# Antibody substitutions at the surface of a Thermodesulfatator Fe-S oxidoreductase

The target was an Fe-S oxidoreductase from Thermodesulfatator, possibly a single domain of it: MQAIWQGLEEIFNDIEVAFLETKKRYPKEVRCKPGCVDCCYALFDLSLAEAALLYRDFSRKPRGVRREIMRRVEKYEKEWLRKKPTVLNPFVISAIKIRCPLLNDKKRCELYEARPATCRLYGIPVLIAGETFVCGYSGFEPGKSYPTVYFDKVLERLAALSDKIAPDGSKVRVPLPAALRGRFPGVQFLA

The starting binder was an antibody Fv, made of a heavy-chain and a light-chain variable domain: VH: QVQLVQSGAEVKKPGASVKVSCKASGYTFTDYYIHWVRQAPGQGLEWMGETDPKNGETTYNEKFKGKATMTRDTSTSTAYMELSSLRSEDTAVYYCTIKDFYREAFAYWGQGTLVTVSS VL: DIVMTQTPLSLSVTPGQPASISCRSSQSLSEPLFAIPLEWYLQKPGQSPKLLIYKASFRASGVPDRFSGSGSGTGFTLKISRVEAEDVGVYYCFQSKERPWTFGGGTKLEIK

Co-folded model of the target and the binder:
């Protein structure tokens, strides 16, 4: 497990460098700041490696904090049941907004240091399957060239780490509620 | 359908000026920078500069600063490039092009405008 | 300025045979996690340039899968697995990492 945590730290450090470099070069276009919570309503899932780290750090929080998070997890699960489409496709799912259970009343992430890659890259241009995407609040203009992060390369590195956790771990996607409940396919982590 | 339609070929004498037009259609003109690329006869491609269509701000390749003036008219969705003090070395085909945001590459090109400078 | 050097200057290929074109930049185009701002264009005789490859390795819409791009740092390669008559023209690499943006000198592809 220590090698997994080190591998995640390396990936996240590279992401941080890329984010800060983009912000340095394009300070008006990168609009993420303390109190901005747009990414905390985006619906996404986790690699097994990211889920493991998130559960580890969740388990280390004080009992009161964990209880508050779990109350929000229950609310999240109810919202998902109410909003889930009959047909699951990436376009329909990407339009669904549900408040992240980790977003507290002070507009801060309760597990900030264990944030998954999606949260760390939100607000800068990313390349997914050959196309560029940015958050809707950004100031990035069509037709202007920007440094763009290979999101697929980030996913490949996370998948490789996940294979070290469990057989075919690279094929596992973990919903955020499942990660916080410690419900991982084929793997059980000690708190 | 994205189209960039350029003005026709020009023959000019040394010392004259020429203004090449590039009319855009099939997209929101003010959303995409317009770029100009030069190709001298039998030679390769050279990037000349770019114009922000919203405000007219232009970044020139230093090689063409003072030679080229790039402008646009948002009411007609048309970009222009003017070459001043023409010399025989300015004989070339001039292309307008735009970068596709999703690929960040020149996916759409004008047909080119031949400018011939001869006495 | 980043200088883009292409090799060979020209090549003649029998139809159905592979071709490989190299492009070298005077500085690295790679940064950790960032997409590589390197493109390949084909200019067929009498035509405007056409985008083939962007971000070093992605094919543009409508480009056949016999075209592939690869490379990182300062060295980049365009490969055509089976050359066809319609592939005749001049191939250019292009960098958009730093202004002024620059093209390579071009590689003329001919059919034997």
């Amino acid at each position: 497990m220590q090698a997994i945590w080190q591998g995640l730290e390396e990936i996240f450090n590279d992401i941080e460098v890329a984010f800060l470099e983009t912000k340095k070069r394009y300070p008006k276009e990168v609009r993420c700041k303390p109190g901005c919570v747009d990414c905390c309503y985006a619906l996404f899932d986790l690699s097994l490696a990211e889920a493991a780290l998130l559960y580890r750090d969740f388990s280390r929080k004080p009992r009161g904090v964990r209880r508050e998070i779990m109350r929000r997890v229950e609310k999240y699960e109810k919202e998902w049941l109410r909003k889930k489409p009959t047909v699951l496709n990436p376009f329909v799912i990407s339009a669904i907004k549900i408040r992240c259970p980790l977003l507290n009343d002070k507009k801060r992430c309760e597990l900030y240091e264990a944030r998954p890659a999606t949260c760390r890259l939100y607000g800068i241009p990313v390349l997914i399957a050959g196309e560029t995407f940015v958050c809707g609040y950004s100031g990035f203009e069509p037709g202007k060239s920007y440094p763009t992060v290979y999101f697929d390369k980030v996913l490949e590195r996370l998948a490789a780490l996940s294979d070290k956790i469990a057989p075919d771990g690279s094929k596992v996607r973990v919903p955020l509620p499942a990660a916080l409940r410690g419900r991982f396919p084929g793997v059980q982590f000690l708190a | 359908q994205v189209q960039l339609v350029q003005s026709g070929a020009e023959v000019k004498k040394p010392g004259a000026s020429v203004k090449v037009s590039c009319k855009a259609s099939g997209y929101t003109f003010t959303d995409y920078y317009i770029h100009w690329v030069r190709q001298a006869p039998g030679q390769g491609l050279e990037w000349m500069g770019e114009t922000d269509p919203k405000n007219g701000e232009t970044t020139y390749n230093e090689k063409f600063k003072g030679k080229a003036t790039m402008t646009r008219d948002t009411s007609t969705s048309t970009a222009y490039m003017e070459l001043s003090s023409l010399r025989s070395e300015d004989t070339a085909v001039y292309y307008c092009t735009i970068k596709d945001f999703y690929r960040e590459a020149f996916a759409y090109w004008g047909q080119g405008t031949l400018v011939t400078v001869s006495s | 300025d980043i200088v883009m050097t292409q090799t060979p200057l020209s090549l003649s290929v029998t139809p159905g045979q592979p071709a490989s074109i190299s492009c070298r930049s005077s500085q690295s185009l790679s940064e950790p996690l960032f997409a590589i701002p390197l493109e390949w264009y084909l200019q067929k005789p009498g035509q405007s340039p056409k985008l083939l490859i962007y971000k070093a390795s992605f094919r543009a819409s409508g480009v056949p899968d016999r075209f592939s791009g690869s490379g990182s740092g300062t060295g980049f390669t365009l490969k055509i697995s089976r050359v066809e008559a319609e592939d005749v023209g001049v191939y250019y690499c292009f960098q958009s990492k730093e202004r002024p943006w620059t093209f390579g000198g071009g590689t003329k592809l001919e059919i034997k």

All structures and effects on binding described here came from computation, not from experiment. Residues are numbered sequentially along each chain, without an antibody numbering scheme.

The site centred on a long target loop running from E141 to Y150. It also took in a strand-and-loop segment from L127 to V134 and a helical surface bearing D14, I15, A18, E21, R25 and V154. In the starting model, the heavy chain met the long loop and target T132. Light-chain CDR-L1 lay against the end of that loop and the helices, while CDR-L2 covered target L127, G130 and Y150. Each step made one substitution in the baseline, meaning the best design up to that point.

Step 1. The predicted effect of Y to N at heavy-chain position 33, judged against the baseline, was an improvement in binding. In CDR-H1, Y33 had rested against target K144. N33 kept that contact and added a backbone-to-backbone hydrogen bond with target G143. Nearby, heavy-chain D31 settled against target P142 and heavy-chain D52 formed a salt bridge with target K144, although heavy-chain K99 lost its hydrogen bond to target S145. The smaller side chain probably let the antibody fit more closely around this part of the loop. N33 was carried forward.

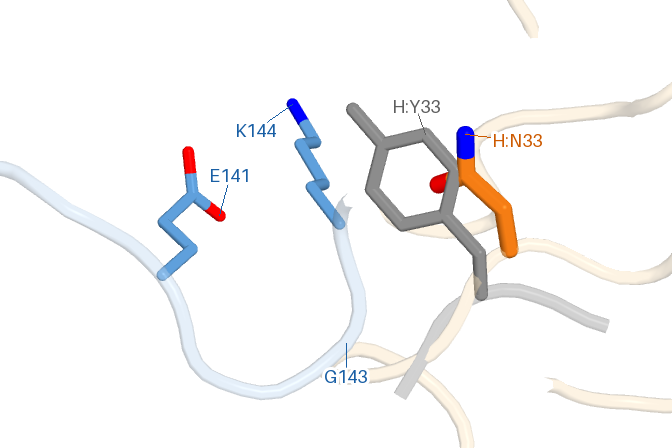
Y to N at heavy-chain position 33, with the old side chain in gray, the new one in orange, and target E141, G143 and K144 in blue. Throughout, dashed lines are the polar contacts of just the one model drawn; the discussion ignores those that don't recur across predictions.

Step 2. The binder with F to G at light-chain position 34 was predicted to be a much weaker hit than the baseline. The ring of F34, in CDR-L1, had touched both A18 in a target helix and P147, T148 and V149 in the long loop. With glycine, the complex could not be modelled reliably. Removing the side chain likely left a hydrophobic surface uncovered and made CDR-L1 more flexible. F34 was retained.

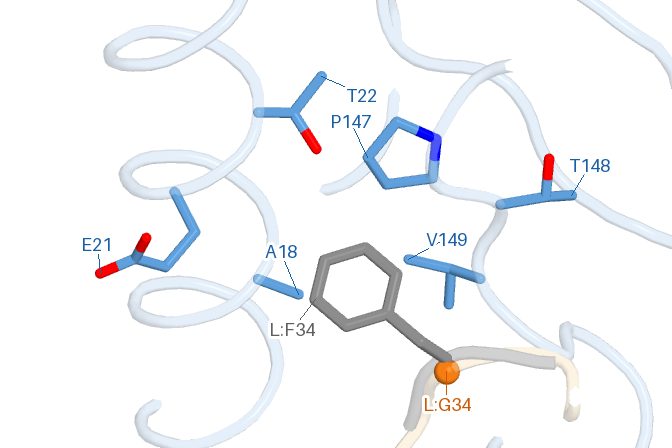
F to G at light-chain position 34, with target A18, E21, T22 and P147 to Y150's neighbour V149.

Step 3. In the presence of A to M at light-chain position 35, modelled binding appeared greatly diminished. A35, also in CDR-L1, had paired its backbone with that of target T148 through a hydrogen bond. The methionine variant had no dependable placement on the target. Backbone pairing brings two chains very close, so there may have been too little room for a long side chain. The baseline stood.

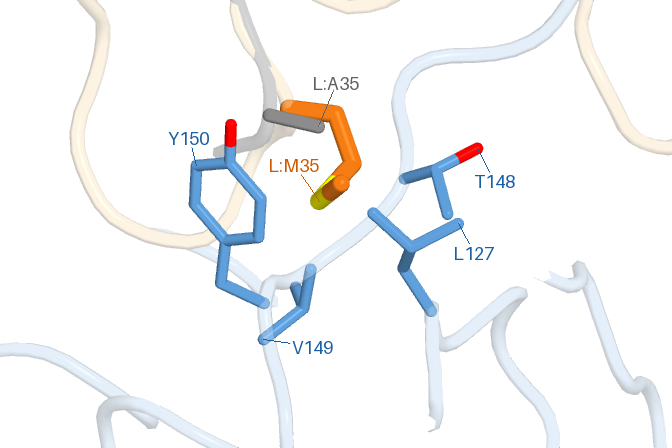
A to M at light-chain position 35, overlaid on the earlier design's pose beside target L127, T148, V149 and Y150.

Step 4. The variant with A to V at light-chain position 35 behaved in the calculations as a severely compromised binder. Again, no trustworthy complex emerged in which to look for the backbone bond to target T148. Valine is shorter than methionine but branches right next to the backbone, which suggested that even modest added bulk was hard to accommodate. A35 stayed.

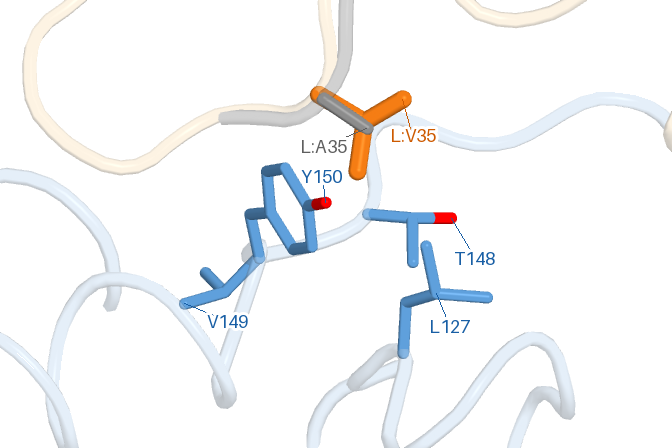
A to V at light-chain position 35, with target L127, T148, V149 and Y150.

Step 5. The computed effect of S to V at light-chain position 57 on binding was neutral. This CDR-L2 residue only grazed target Y150, whether it was serine or valine. A hydrophobic group helps mainly when it becomes buried, and this one probably sat too near the edge of the interface. The substitution was not kept.

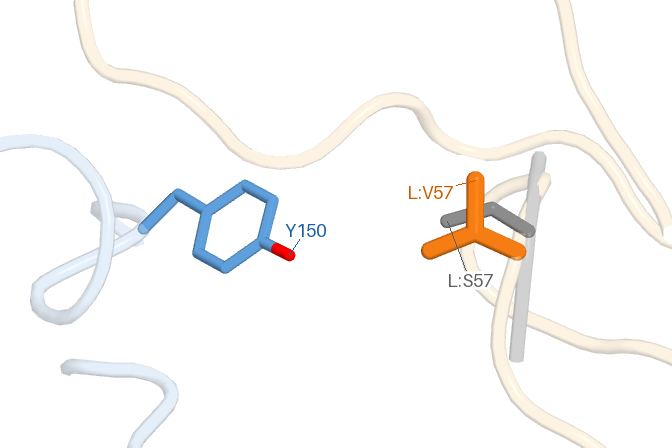
S to V at light-chain position 57, near target Y150.

Step 6. With D to Y at heavy-chain position 52, the binder was predicted to be a hit comparable to the baseline. In CDR-H2, D52 had made a salt bridge with target K144. Y52 instead lay against target E141 and K144 and hydrogen-bonded to E141, while light-chain F34 gained contact with target E21. The new interactions seemed roughly to repay the lost charge pair. D52 remained in the baseline.

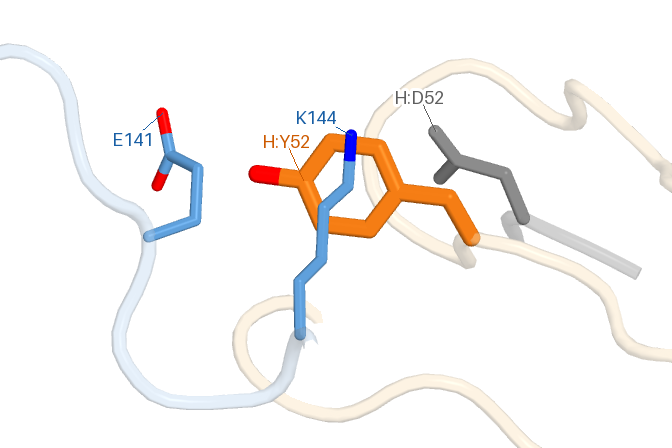
D to Y at heavy-chain position 52, with target E141 and K144.

Step 7. In the presence of I to Y at light-chain position 36, predicted binding appeared sharply diminished. I36 had made no consistent contact with the target, yet the tyrosine variant could not be positioned with any certainty. The contacts did not explain this result. One possibility is that isoleucine supported the shape of CDR-L1 from within. I36 was kept.

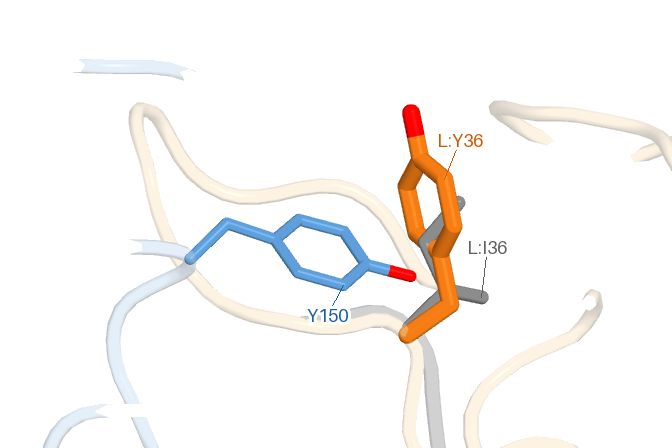
I to Y at light-chain position 36, with target Y150.

Step 8. The variant with Y to D at heavy-chain position 32 was modelled as a badly compromised binder. The ring of Y32, in CDR-H1, had lain against target P142 and G143, whereas aspartate gave no credible bound arrangement. The substitution both removed the ring and put a negative charge beside heavy-chain D31, facing a stretch of target that includes E141. This step alone could not separate the two effects. The baseline was unchanged.

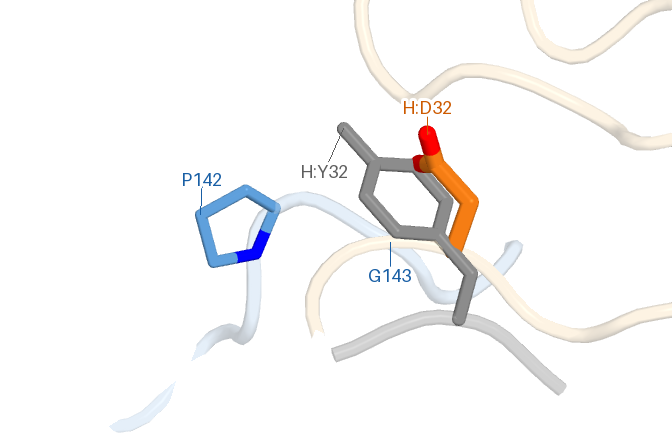
Y to D at heavy-chain position 32, with target P142 and G143.

Step 9. The expected effect of N to R at heavy-chain position 33 was a reduction in binding relative to the baseline. N33 had offered a backbone hydrogen bond to target G143 and close contact with target K144. R33 lost these and brought its positive charge near that lysine. Heavy-chain D31 also lost its contact with target P142 and its backbone bond to G143. Repulsion and bulk together may have pushed CDR-H1 away, consistent with the earlier preference for asparagine over the larger tyrosine. N33 stayed.

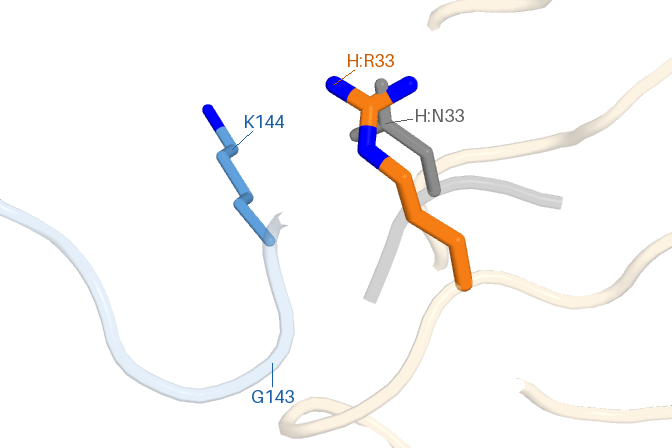
N to R at heavy-chain position 33, with target G143 and K144.

Step 10. The binder carrying Y to E at heavy-chain position 32 was a far weaker predicted hit than the baseline. Where tyrosine had covered target P142 and G143, glutamate left no reliable interface to inspect. Its extra reach over aspartate brought no rescue, which suggested that an acidic group suited this spot poorly at either length. Y32 was retained.

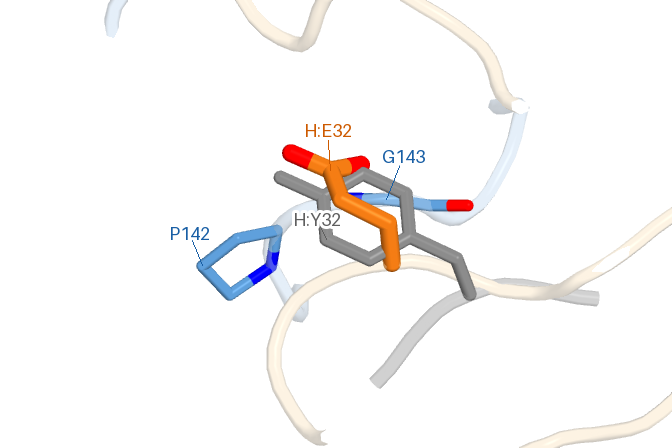
Y to E at heavy-chain position 32, with target P142 and G143.

Step 11. With F to W at light-chain position 58, computed binding appeared essentially unaffected. F58, in CDR-L2, had packed against target L127, G130 and Y150. W58 lay over target A129 and G130 and formed a hydrogen bond to Y150, and light-chain F34 picked up contact with target E21. The patch apparently accepted either aromatic ring, with the new contacts offsetting those given up. The baseline kept F58.

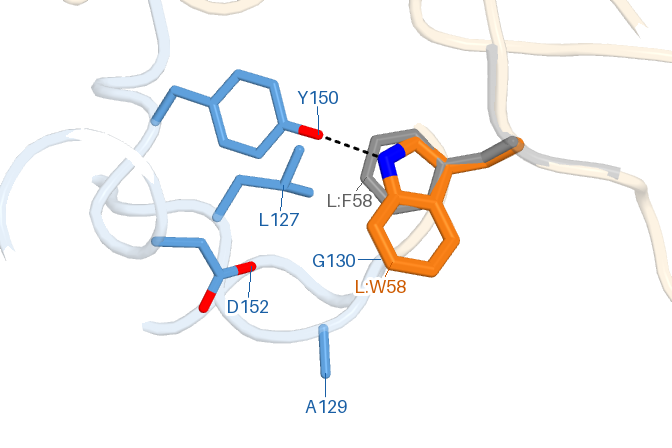
F to W at light-chain position 58, with target L127, A129, G130, Y150 and D152.

Step 12. The variant with A to F at light-chain position 35 behaved computationally as a heavily compromised binder. Alanine had allowed backbone pairing with target T148, but phenylalanine yielded no convincing complex. Although target L127 and Y150 offered hydrophobic surface nearby, a rigid ring presumably could not fit without forcing the backbones apart. The substitution was dropped.

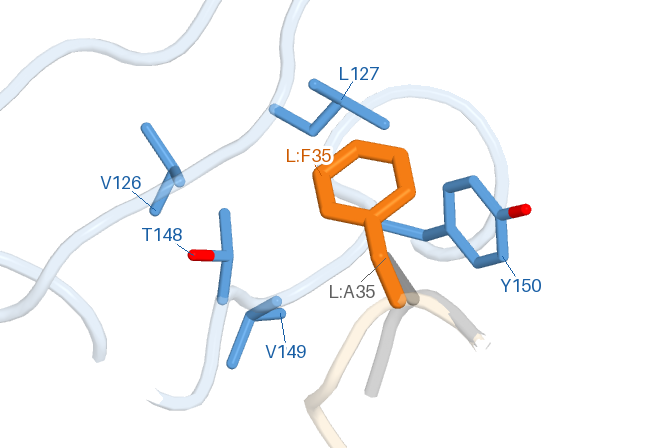
A to F at light-chain position 35, overlaid on the earlier design's pose beside target V126, L127, T148, V149 and Y150.

Step 13. The predicted effect of A to I at light-chain position 35 was a large reduction in binding. Once more, the model could not place the antibody securely, leaving the bond to target T148 unconfirmed. Unbranched, branched and aromatic replacements had now fared alike, so size seemed a more likely cause than any particular shape. A35 remained.

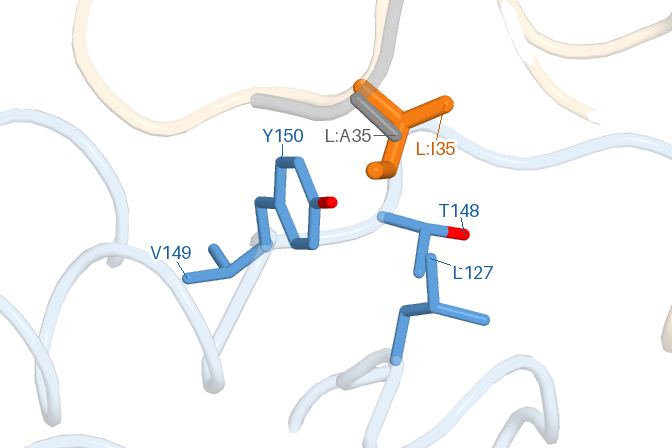
A to I at light-chain position 35, with target L127, T148, V149 and Y150.

Step 14. The binder with Y to P at heavy-chain position 32 was computed to be a hit on a par with the baseline. Proline only brushed target P142 and G143, where tyrosine had packed against them. Heavy-chain D31 and N33 lost their backbone bonds to target G143, while heavy-chain K99 regained its hydrogen bond to target S145. Since the ring could be given up here, the results with aspartate and glutamate more likely reflected their charge, though proline's rigidity may also have compensated. Y32 stayed in the baseline.

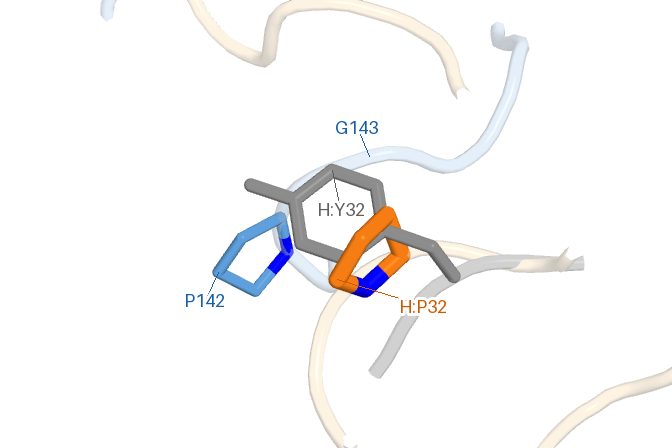
Y to P at heavy-chain position 32, with target P142 and G143.

Step 15. In the presence of E to Y at light-chain position 31, modelled binding appeared strongly diminished. E31 had tied CDR-L1 to a target helix through a salt bridge with R25. Uncharged tyrosine cannot form that pair, and the variant had no well-defined bound position. The salt bridge may have been an anchor, although the ring's bulk could also have interfered. E31 was kept.

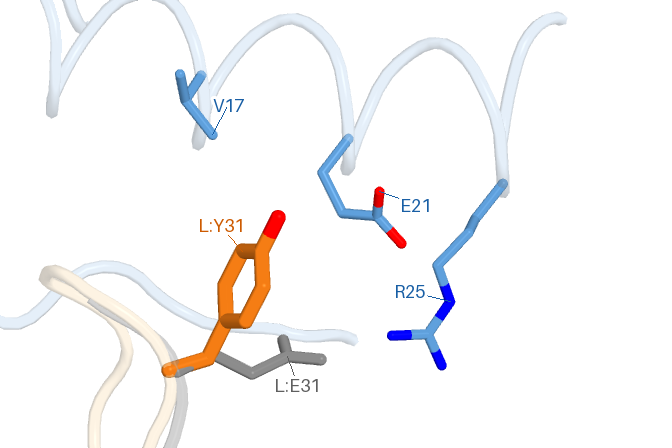
E to Y at light-chain position 31, with target V17, E21 and R25.

Step 16. The variant with E to N at heavy-chain position 104 behaved as an improved binder in the predictions. In CDR-H3, E104 had hydrogen-bonded to target T148. N104 instead bonded to the backbone of target K144 and to S145, against which it also packed. A short, neutral amide can both donate and accept hydrogen bonds and costs less to remove from water than a carboxylate, which may explain its fit against this loop. N104 joined N33 in the baseline.

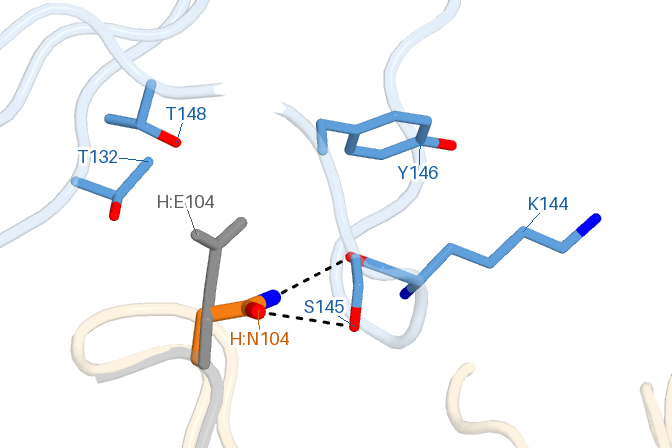
E to N at heavy-chain position 104, with target T132, K144, S145, Y146 and T148.

Step 17. The binder with Y to R at heavy-chain position 102 was predicted to be a stronger hit than the baseline. Y102, also in CDR-H3, had rested against target E131 while its backbone hydrogen-bonded with target T132. R102 preserved all of this and added a salt bridge with E131. Arginine's long stem apparently did the packing work of the ring, while its charged tip complemented the acid. R102 was carried forward.

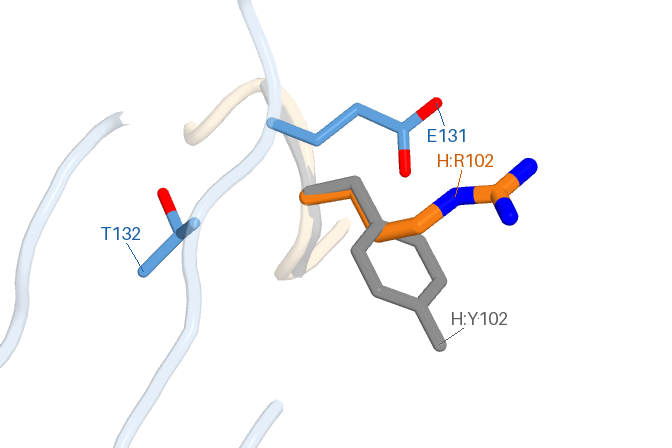
Y to R at heavy-chain position 102, with target E131 and T132.

The best design overall combined three heavy-chain substitutions, Y to N at position 33, Y to R at position 102 and E to N at position 104, with the original light chain. It was predicted to bind far better than the starting antibody, and its interface was modelled with confidence.

Its sequence was: VH: QVQLVQSGAEVKKPGASVKVSCKASGYTFTDYNIHWVRQAPGQGLEWMGETDPKNGETTYNEKFKGKATMTRDTSTSTAYMELSSLRSEDTAVYYCTIKDFRRNAFAYWGQGTLVTVSS VL: DIVMTQTPLSLSVTPGQPASISCRSSQSLSEPLFAIPLEWYLQKPGQSPKLLIYKASFRASGVPDRFSGSGSGTGFTLKISRVEAEDVGVYYCFQSKERPWTFGGGTKLEIK

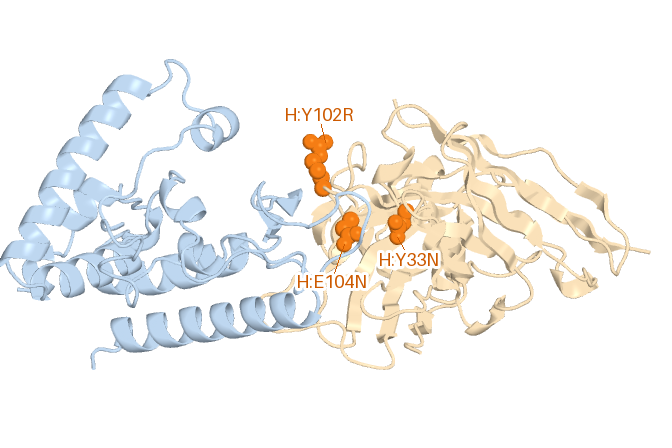
The whole final complex, with the target in pale blue, the binder in pale orange, and the side chains that differ from the start as orange spheres.

On the light chain, the predictions favored preserving CDR-L1. That meant an acid at position 31 opposite target R25, a hydrophobic ring at 34 between the helix and the long loop, a small alanine at 35 where the backbone paired with target T148, and isoleucine at 36. Light-chain L33, Y54 and K55 also contacted the target but were never varied. CDR-L2 seemed more forgiving, accepting S or V at position 57 and F or W at 58.

On the heavy chain, the predictions favored compact, neutral amides at positions 33 and 104, against target G143 to S145, and a positive side chain at 102, opposite target E131. Position 52 tolerated D or Y, and position 32 tolerated Y or P. The choices to avoid, by these predictions, were an acid at heavy-chain 32, a bulky positive residue at heavy-chain 33, tyrosine at light-chain 31 or 36, glycine at light-chain 34, and added bulk at light-chain 35.